Biochemist: The target is an N-acetylmuramoyl-L-alanine amidase from Guelinviridae: MKIIQSNIHFNGNKAGGNNPKEIIVHHSEHSTANVYDIDRWHKDKGWCGIGYHYFIDKQGNIYTGRPEDWTGAHCIDHNTKSIGICLQGRLQTEKVTDPQYKALLWLIQDIKNRRGNMPVYGHKELNSTDCPGNLDLDKLRRDLNNEVVDTNDDEYRENATVVNVSSYLNVRSKPSDEIIGKLFPNERLQVNWVDSDYLGWYYVTYRVNGTNKLKNGYVSAKYIKKD

The starting nanobody, numbered sequentially along its chain, is: QVQLQESGGGLVQAGGSLRLSCAASERTSSIDDIGWFRQAPGREREFLAQIFWKSGSTYYAESVKDRTTISRDNAKNTVYLEMNNLNADDTGIYFCAANAGPFSISPKGWDYWGQGTQVTVSS

Folding the sequences together gives this model.
């Protein structure tokens, strides 16, 4: 996963003024507007340019907006203490795409790794707005923390098996990073997608052994046999 | 406080056109974007078009962009909506609204509303 430099020219001098303590998630409200369309619209309002710090398109490409140390223009009373991330789409009438959601998880973790842990909000949790539509903010926060959740979720579908391990397979927070769990031989799990930026790793959902809780993480694809 | 007054509604023949006006009578130090919504009976307000006050650029809902024009007269502090090729589905109350905040096509993103003007399209 990488961040694409948009090379947006910002009108005037807006350098500085932001001390990020939180991350705020938005949607663009427009199904097809790209980062340059948003920049144009924000300039049309008389702003120096796009008010978000990042924009994620439906293919999961991450574009820069304002530098992180600059005051944003995305959330009233929060613009000097937050990083704003905008998802392409109108999430009242369409769902966040799988590549887009994966990119969102990665970007938030990248920010936390550089700046320390911080809370993640949707725009509507802080201001009077519908933004970011029907995005499941509680699920987003659980996925970021790899929290254990109950297994009555109708969306859990086992589609793969742990193979070729004698004792256990480590589950990791990122490819080749911190161990957050274990899977045992012949255990069933859900492979969600193949992440091309992490070649040889699957992002999985699995049942924590001996519980009804689900957890997310990365496992080496070498030890997974898909159905 | 911004006050908005729509005019130009009424009965229109199918295939005809409408031209609505929105006069902003108390605009002061803050320049808001002005937009148009409509509400068909029993339905929620639907975004139609907006003009960005600073730049004069326009944005249209996809469903109406081919037959709709929004414009302004700065001297009169008035915004106009023209819509051509009307049909029965265009019947409703047309509202102008003002937005000082981020760009939004949601009614909840708009702070000030006119009283509305009825447009009825006959067949």
């Amino acid at each position: 996963m990488k961040i694409i430099q948009s090379n947006i020219h910002f009108n005037g001098n807006k350098a500085g003024g932001n001390n990020p303590k939180e991350i705020i998630v938005h949607h663009s409200e427009h199904s097809t507007a790209n980062v340059y369309d948003i920049d144009r619209w924000h300039k049309d309002k008389g702003w120096c340019g796009i008010g978000y710090h990042y924009f994620i398109d439906k293919q999961g490409n991450i574009y820069t907006g304002r530098p992180e140390d600059w005051t944003g223009a995305h959330c009233i009373d929060h613009n000097t203490k937050s990083i704003g991330i905008c998802l392409q789409g109108r999430l009242q009438t369409e769902k966040v795409t799988d590549p887009q959601y994966k990119a969102l998880l990665w970007l938030i973790q990248d920010i936390k790794n550089r700046r320390g842990n911080m809370p993640v909000y949707g725009h509507k949790e802080l201001n009077s707005t519908d933004c970011p539509g029907n995005l499941d903010l509680d699920k987003l926060r659980r996925d970021l923390n790899n929290e254990v959740v109950d297994t009555n979720d109708d969306e859990y579908r086992e589609n793969a098996t742990v193979v070729n391990v004698s004792s256990y397979l480590n589950v990791r927070s990122k490819p080749s990073d911190e161990i957050i769990g274990k899977l045992f031989p012949n255990e069933r799990l859900q492979v969600n997608w193949v992440d091309s930026d992490y070649l040889g790793w699957y992002y999985v959902t699995y049942r924590v052994n001996g519980t009804n809780k689900l957890k997310n993480g990365y496992v080496s694809a070498k030890y997974i046999k898909k159905d | 406080q911004v006050q908005l007054q729509e005019s130009g509604g009424g009965l229109v023949q199918a295939g005809g056109s409408l031209r609505l006006s929105c006069a902003a009578s108390e605009r002061t130090s803050s320049i808001d974007d002005i937009g148009w919504f409509r509400q068909a009976p029993g339905r929620e307000r639907e975004f139609l078009a907006q003009i960005f006050w600073k730049s004069g650029s326009t944005y249209y809902a996809e469903s109406v962009k081919d037959r709709t024009t929004i414009s302004r007269d700065n001297a009169k502090n008035t915004v106009y909506l023209e819509m051509n090729n009307l049909n029965a589905d265009d019947t409703g109350i047309y509202f102008c609204a003002a937005n000082a905040g981020p760009f939004s096509i949601s009614p909840k993103g708009w702070d000030y509303w006119g009283q509305g003007t009825q447009v009825t399209v006959s067949s």

Structural biologist: The structures are modelled, so every effect on binding is a prediction rather than a measurement.

Biochemist: The first round is S106K in CDR3, where the serine hydrogen-bonds to target D130. What consequence does it have for binding?

Structural biologist: Predicted binding becomes weaker, so the starting design remains the reference. No reliable pose emerges. Lysine could complement aspartate's charge, but may be too long here.

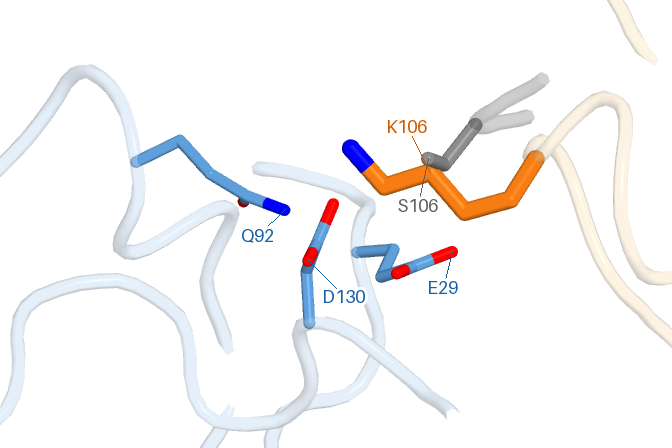
S106K near target E29, Q92 and D130, with the old side chain gray, the new one orange and target residues blue. These views use one predicted model apiece and draw its polar contacts as dashes; the text follows the consensus of the predictions, so the two can differ.

Biochemist: Next is K54R+D111N. In CDR2, K54 rests against target K45 and G46, while CDR3's D111 has no steady contact. I need something at least as good as the reference. Does this qualify?

Structural biologist: Yes, it is predicted to surpass it by far, and becomes the reference. R54 keeps the same neighbours, and N111 still lacks a steady partner. In CDR3, P102 now meets target H74, I105 packs against target E29, and S106 gains a backbone hydrogen bond to E29. The loop may sit better, but neither mutation can be credited alone.

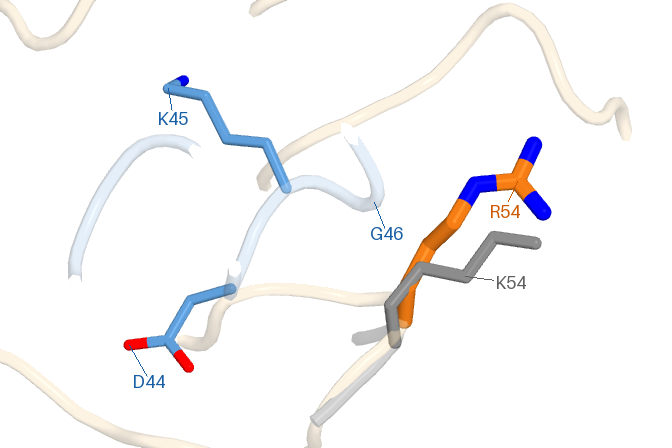
K54R beside target D44, K45 and G46.

Biochemist: CDR3's I105 makes a backbone hydrogen bond to target E29 and lies against E29 and R90. What verdict would you give I105H?

Structural biologist: Unfavourable; predicted binding drops sharply. The variant cannot be placed with confidence. Isoleucine probably suits the carbon stretches of those charged side chains better than a polar ring does.

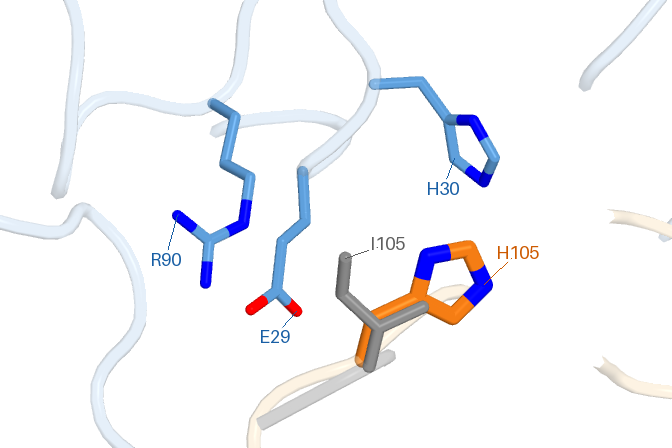
I105H with target E29, H30 and R90.

Biochemist: F52L+I105L changes that isoleucine along with CDR2's F52, which nestles against target W41, D44 and K45. What's it likely to do to binding?

Structural biologist: The prediction is a large loss, with no dependable pose. Leucine lacks phenylalanine's flat face and branches differently from isoleucine, so either change could spoil the fit.

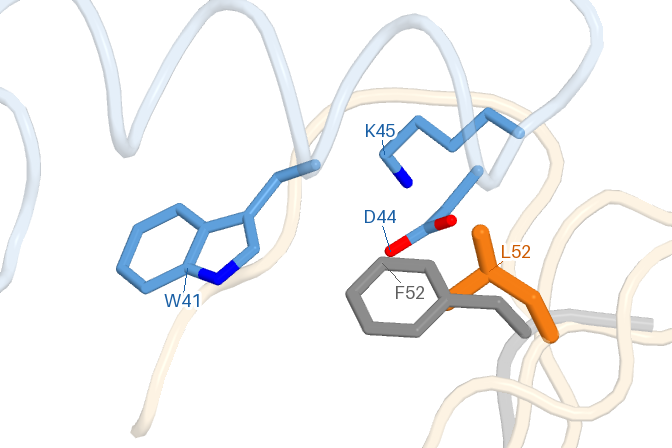
F52L overlaid on the reference pose, with target W41, D44 and K45.

Biochemist: What follows from I105W, at that same contact with target E29 and R90?

Structural biologist: Modelled binding becomes much weaker, and the new contacts are uncertain. Tryptophan is hydrophobic too, which suggests that size and shape matter here.

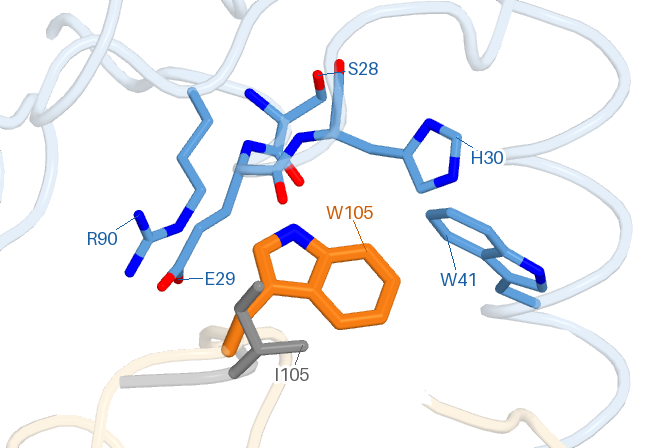
I105W overlaid on the reference pose, with target S28, E29, H30, W41 and R90.

Biochemist: F52H changes the ring facing target W41, D44 and K45. Does it measure up to the reference?

Structural biologist: No, it is predicted to fall far short, and has no convincing pose. Histidine is smaller and more polar, so it probably covers the target's tryptophan and lysine stem less well.

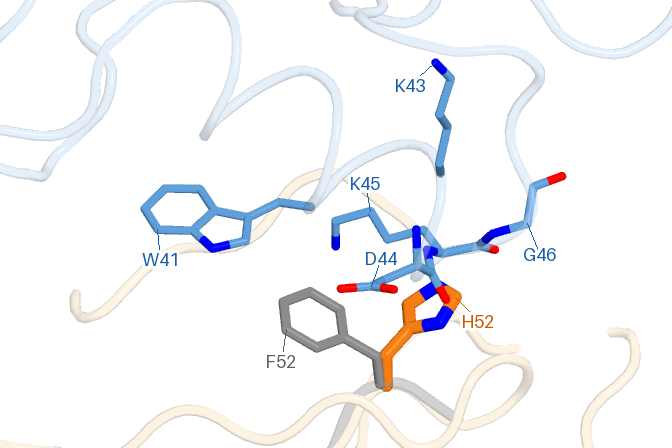
F52H overlaid on the reference pose, near target W41, D44 and K45.

Biochemist: CDR3's N99 only grazes target K45. How do you judge N99Q?

Structural biologist: Favourably; predicted binding rises greatly, and the reference now carries K54R+N99Q+D111N. Q99 still just brushes K45. However, CDR1's D32 now meets target W47, and binder R54 hydrogen-bonds to the K45 backbone while losing touch with target G46. The longer amide may shift neighbouring loops, though its own contacts don't explain the gain.

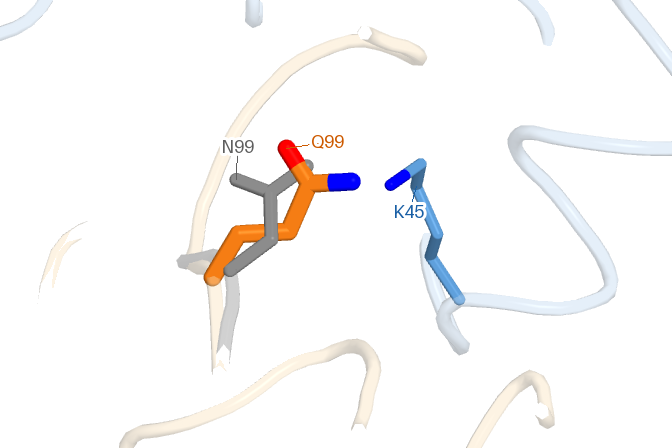
N99Q beside target K45.

Biochemist: CDR2's S57 hydrogen-bonds to target D44, and binder I105 leans on target E29 and R90. What should I expect from S57F+I105Y?

Structural biologist: Much diminished predicted binding, without a trustworthy pose. Phenylalanine removes a hydrogen-bonding hydroxyl, while tyrosine adds bulk where other rings have fared poorly. Either could be responsible.

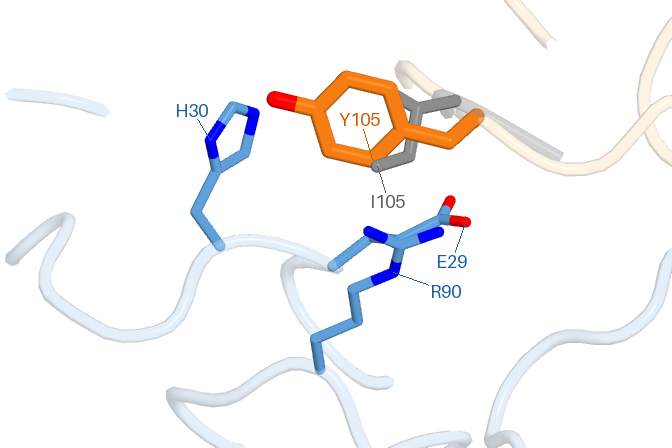
I105Y with target E29, H30 and R90.

Biochemist: P102D+I105H replaces the proline against target W47 and H74, and the isoleucine against target E29 and R90. What happens to binding?

Structural biologist: It is computed to become much weaker. D102 makes a backbone hydrogen bond to target K45, and H105 keeps the one to E29, but both positions lose their packing. Binder D32 trades target W47 for a salt bridge with K45, and binder F103 gains contact with target H42 and K45. Meanwhile, binder R54 and G101 lose their hydrogen bonds to K45. The new contacts apparently cannot repay those losses, though P102D's own share is unclear.

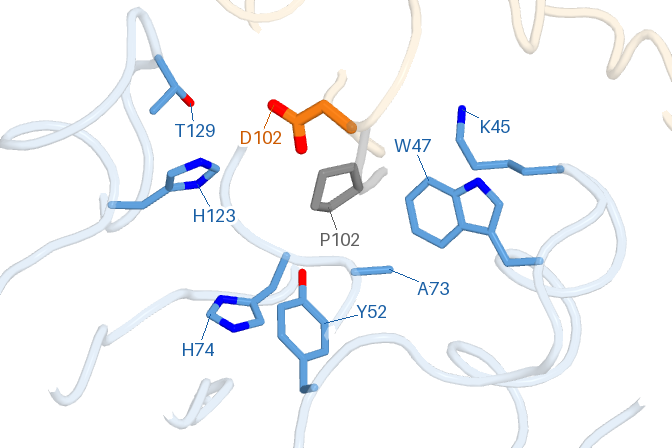
P102D among target residues including K45, W47 and H74.

Biochemist: F52L+R54S alters the ring against target W41, D44 and K45, and the arginine that hydrogen-bonds to the K45 backbone. Does it clear the reference's bar?

Structural biologist: No, predicted binding falls far below it. The pose is unresolved, but both replacements are smaller and may leave the surface around target K45 less well covered.

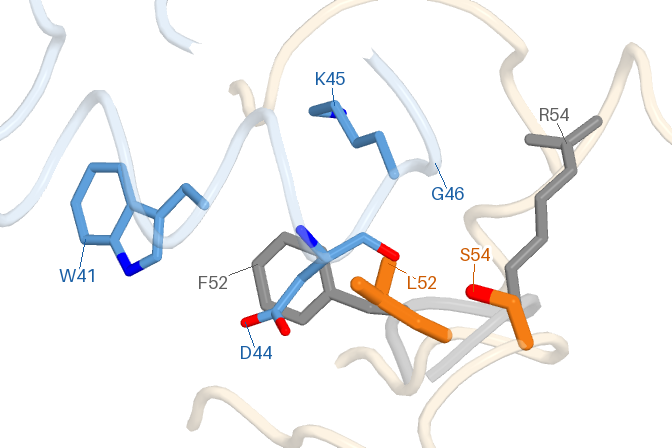
F52L+R54S overlaid on the reference pose, with target W41, D44, K45 and G46.

Biochemist: Binder G101 has a backbone hydrogen bond to target K45, and the adjoining P102 touches target W47 and H74. Your verdict on G101Y+P102Y?

Structural biologist: Unfavourable; modelled binding falls steeply, with no clear placement. Glycine and proline may shape a turn in CDR3 that two bulky rings cannot reproduce.

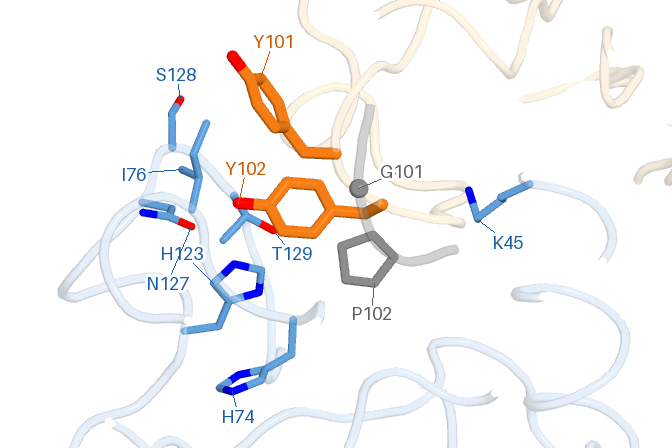
G101Y+P102Y overlaid on the reference pose, near target K45, H74 and T129.

Biochemist: CDR2's S55 touches and hydrogen-bonds to target D44, while CDR3's F103 lies against target W41. What is S55T+F103Y likely to do?

Structural biologist: It is predicted to diminish binding greatly, and gives no reliable contacts to explain why. An extra methyl or hydroxyl might crowd a snug site, but the pair doesn't reveal which matters.

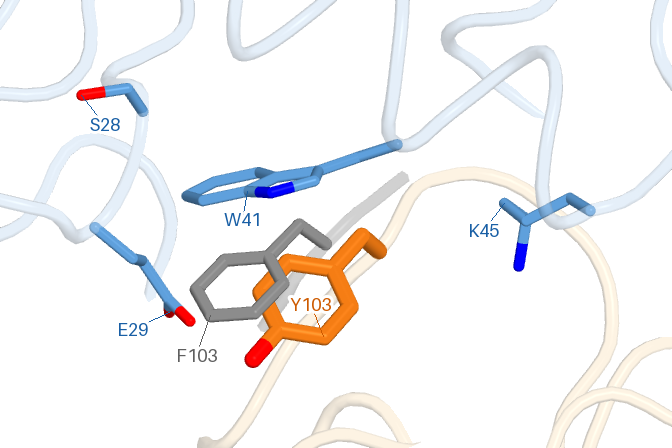
F103Y with target S28, E29, W41 and K45.

Biochemist: CDR1's D33 forms a salt bridge with target K45. What consequence does D33N have?

Structural biologist: Predicted binding becomes much weaker, and the pose is uncertain. Asparagine is nearly the same size but neutral, which points to the negative charge as the important feature.

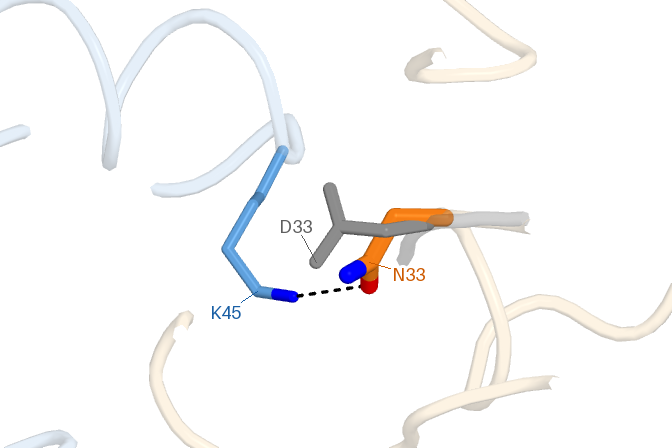
D33N beside target K45.

Biochemist: D33P+S55R changes that salt-bridging aspartate and the serine bonded to target D44. Is it at least as good as the reference?

Structural biologist: No, it is predicted to be far worse, with no settled pose. Proline removes the charge and constrains the backbone, while arginine may be too long for serine's place despite the nearby acid.

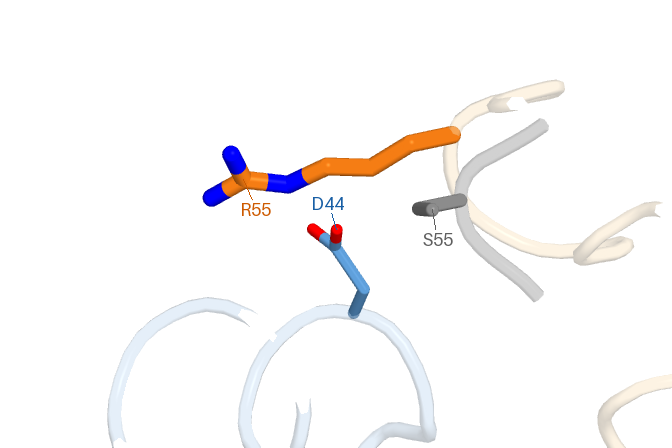
S55R beside target D44.

Biochemist: How would you rate P102Q+I105N, at the proline touching target W47 and H74 and the isoleucine touching target E29 and R90?

Structural biologist: Unfavourable; computed binding goes down a long way. The new contacts can't be assigned, but polar amides are plausibly poor substitutes for compact hydrocarbon surfaces.

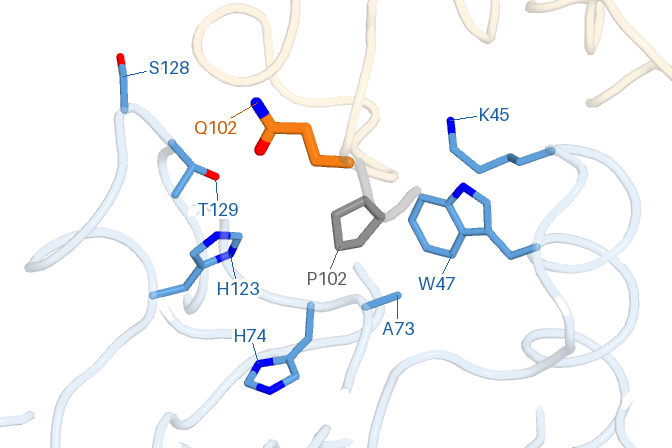
P102Q among target residues including K45, W47 and H74.

Biochemist: D33A+I105K changes the salt bridge partner of target K45 and the side chain against target E29 and R90. What's the likely effect?

Structural biologist: A large loss of predicted binding, leaving the pose in doubt. Alanine cannot form the bridge, and lysine may be repelled by R90 even with E29 close by. Both could contribute.

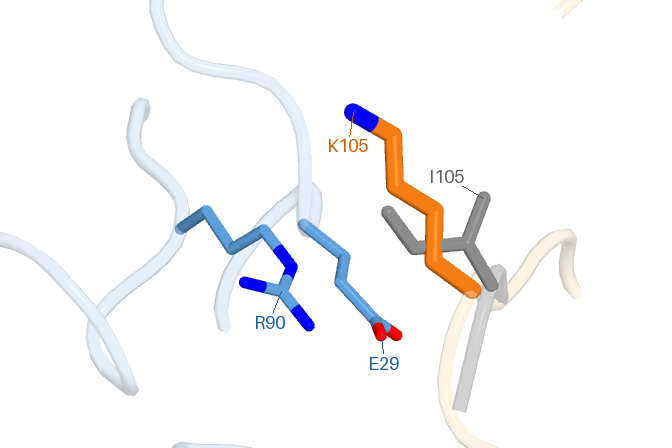
I105K overlaid on the reference pose, with target E29 and R90.

Biochemist: In the reference, binder S55 hydrogen-bonds to target D44, and binder S106 now does so to target E29 and Q92. What does S55K+S106K do to binding?

Structural biologist: It is predicted to become much weaker, with no credible pose. Long lysines probably cannot reproduce the serines' close hydrogen bonds. S106K alone is also unfavourable in the starting design, but S55K's effect isn't isolated.

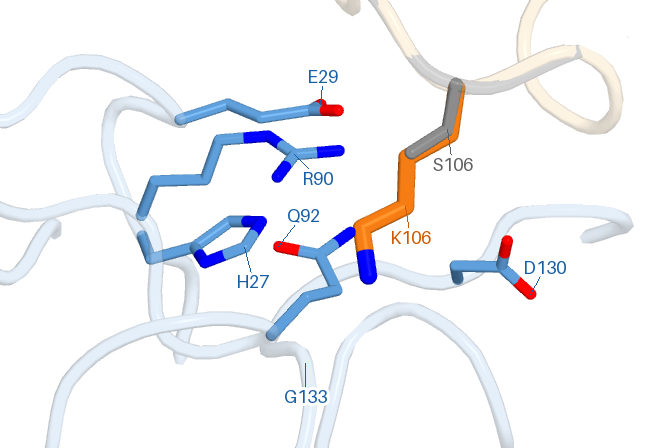
S106K overlaid on the reference pose, near target E29, R90, Q92 and D130.

Biochemist: Which design is best overall?

Structural biologist: The one carrying K54R+N99Q+D111N, which has a confidently modelled interface and is predicted to bind far better than the start: QVQLQESGGGLVQAGGSLRLSCAASERTSSIDDIGWFRQAPGREREFLAQIFWRSGSTYYAESVKDRTTISRDNAKNTVYLEMNNLNADDTGIYFCAAQAGPFSISPKGWNYWGQGTQVTVSS

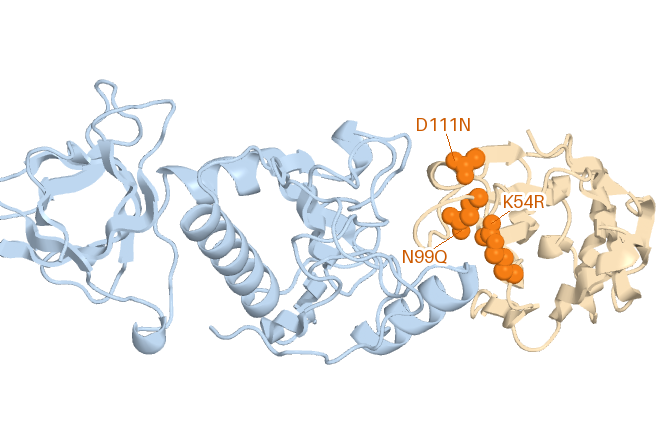
The final complex, with the target pale blue, the binder pale orange and the side chains that differ from the start as orange spheres.

Biochemist: So what does this target want from a binder?

Structural biologist: The predictions favour surrounding target K45 with a negative charge at binder position 33, phenylalanine at 52, and hydrogen bonds from R54 and the G101 backbone. Binder F52, Y59 and F103 cover target W41, the small hydroxyls of S55 and S57 meet target D44, and P102 fits against target W47 and H74. Around target E29, they favour isoleucine at binder position 105, flanked by hydrogen-bonding serines.

Single mutations give the clearest case for keeping binder D33, F52, I105 and S106: avoid neutralising 33, putting a polar ring at 52, rings at 105 or lysine at 106. Evidence for the other contacts comes from paired mutations or the pose alone. The predicted gains come from conservative changes, N99Q and the pair K54R+D111N, which preserve the core and bring added contacts elsewhere in the loops.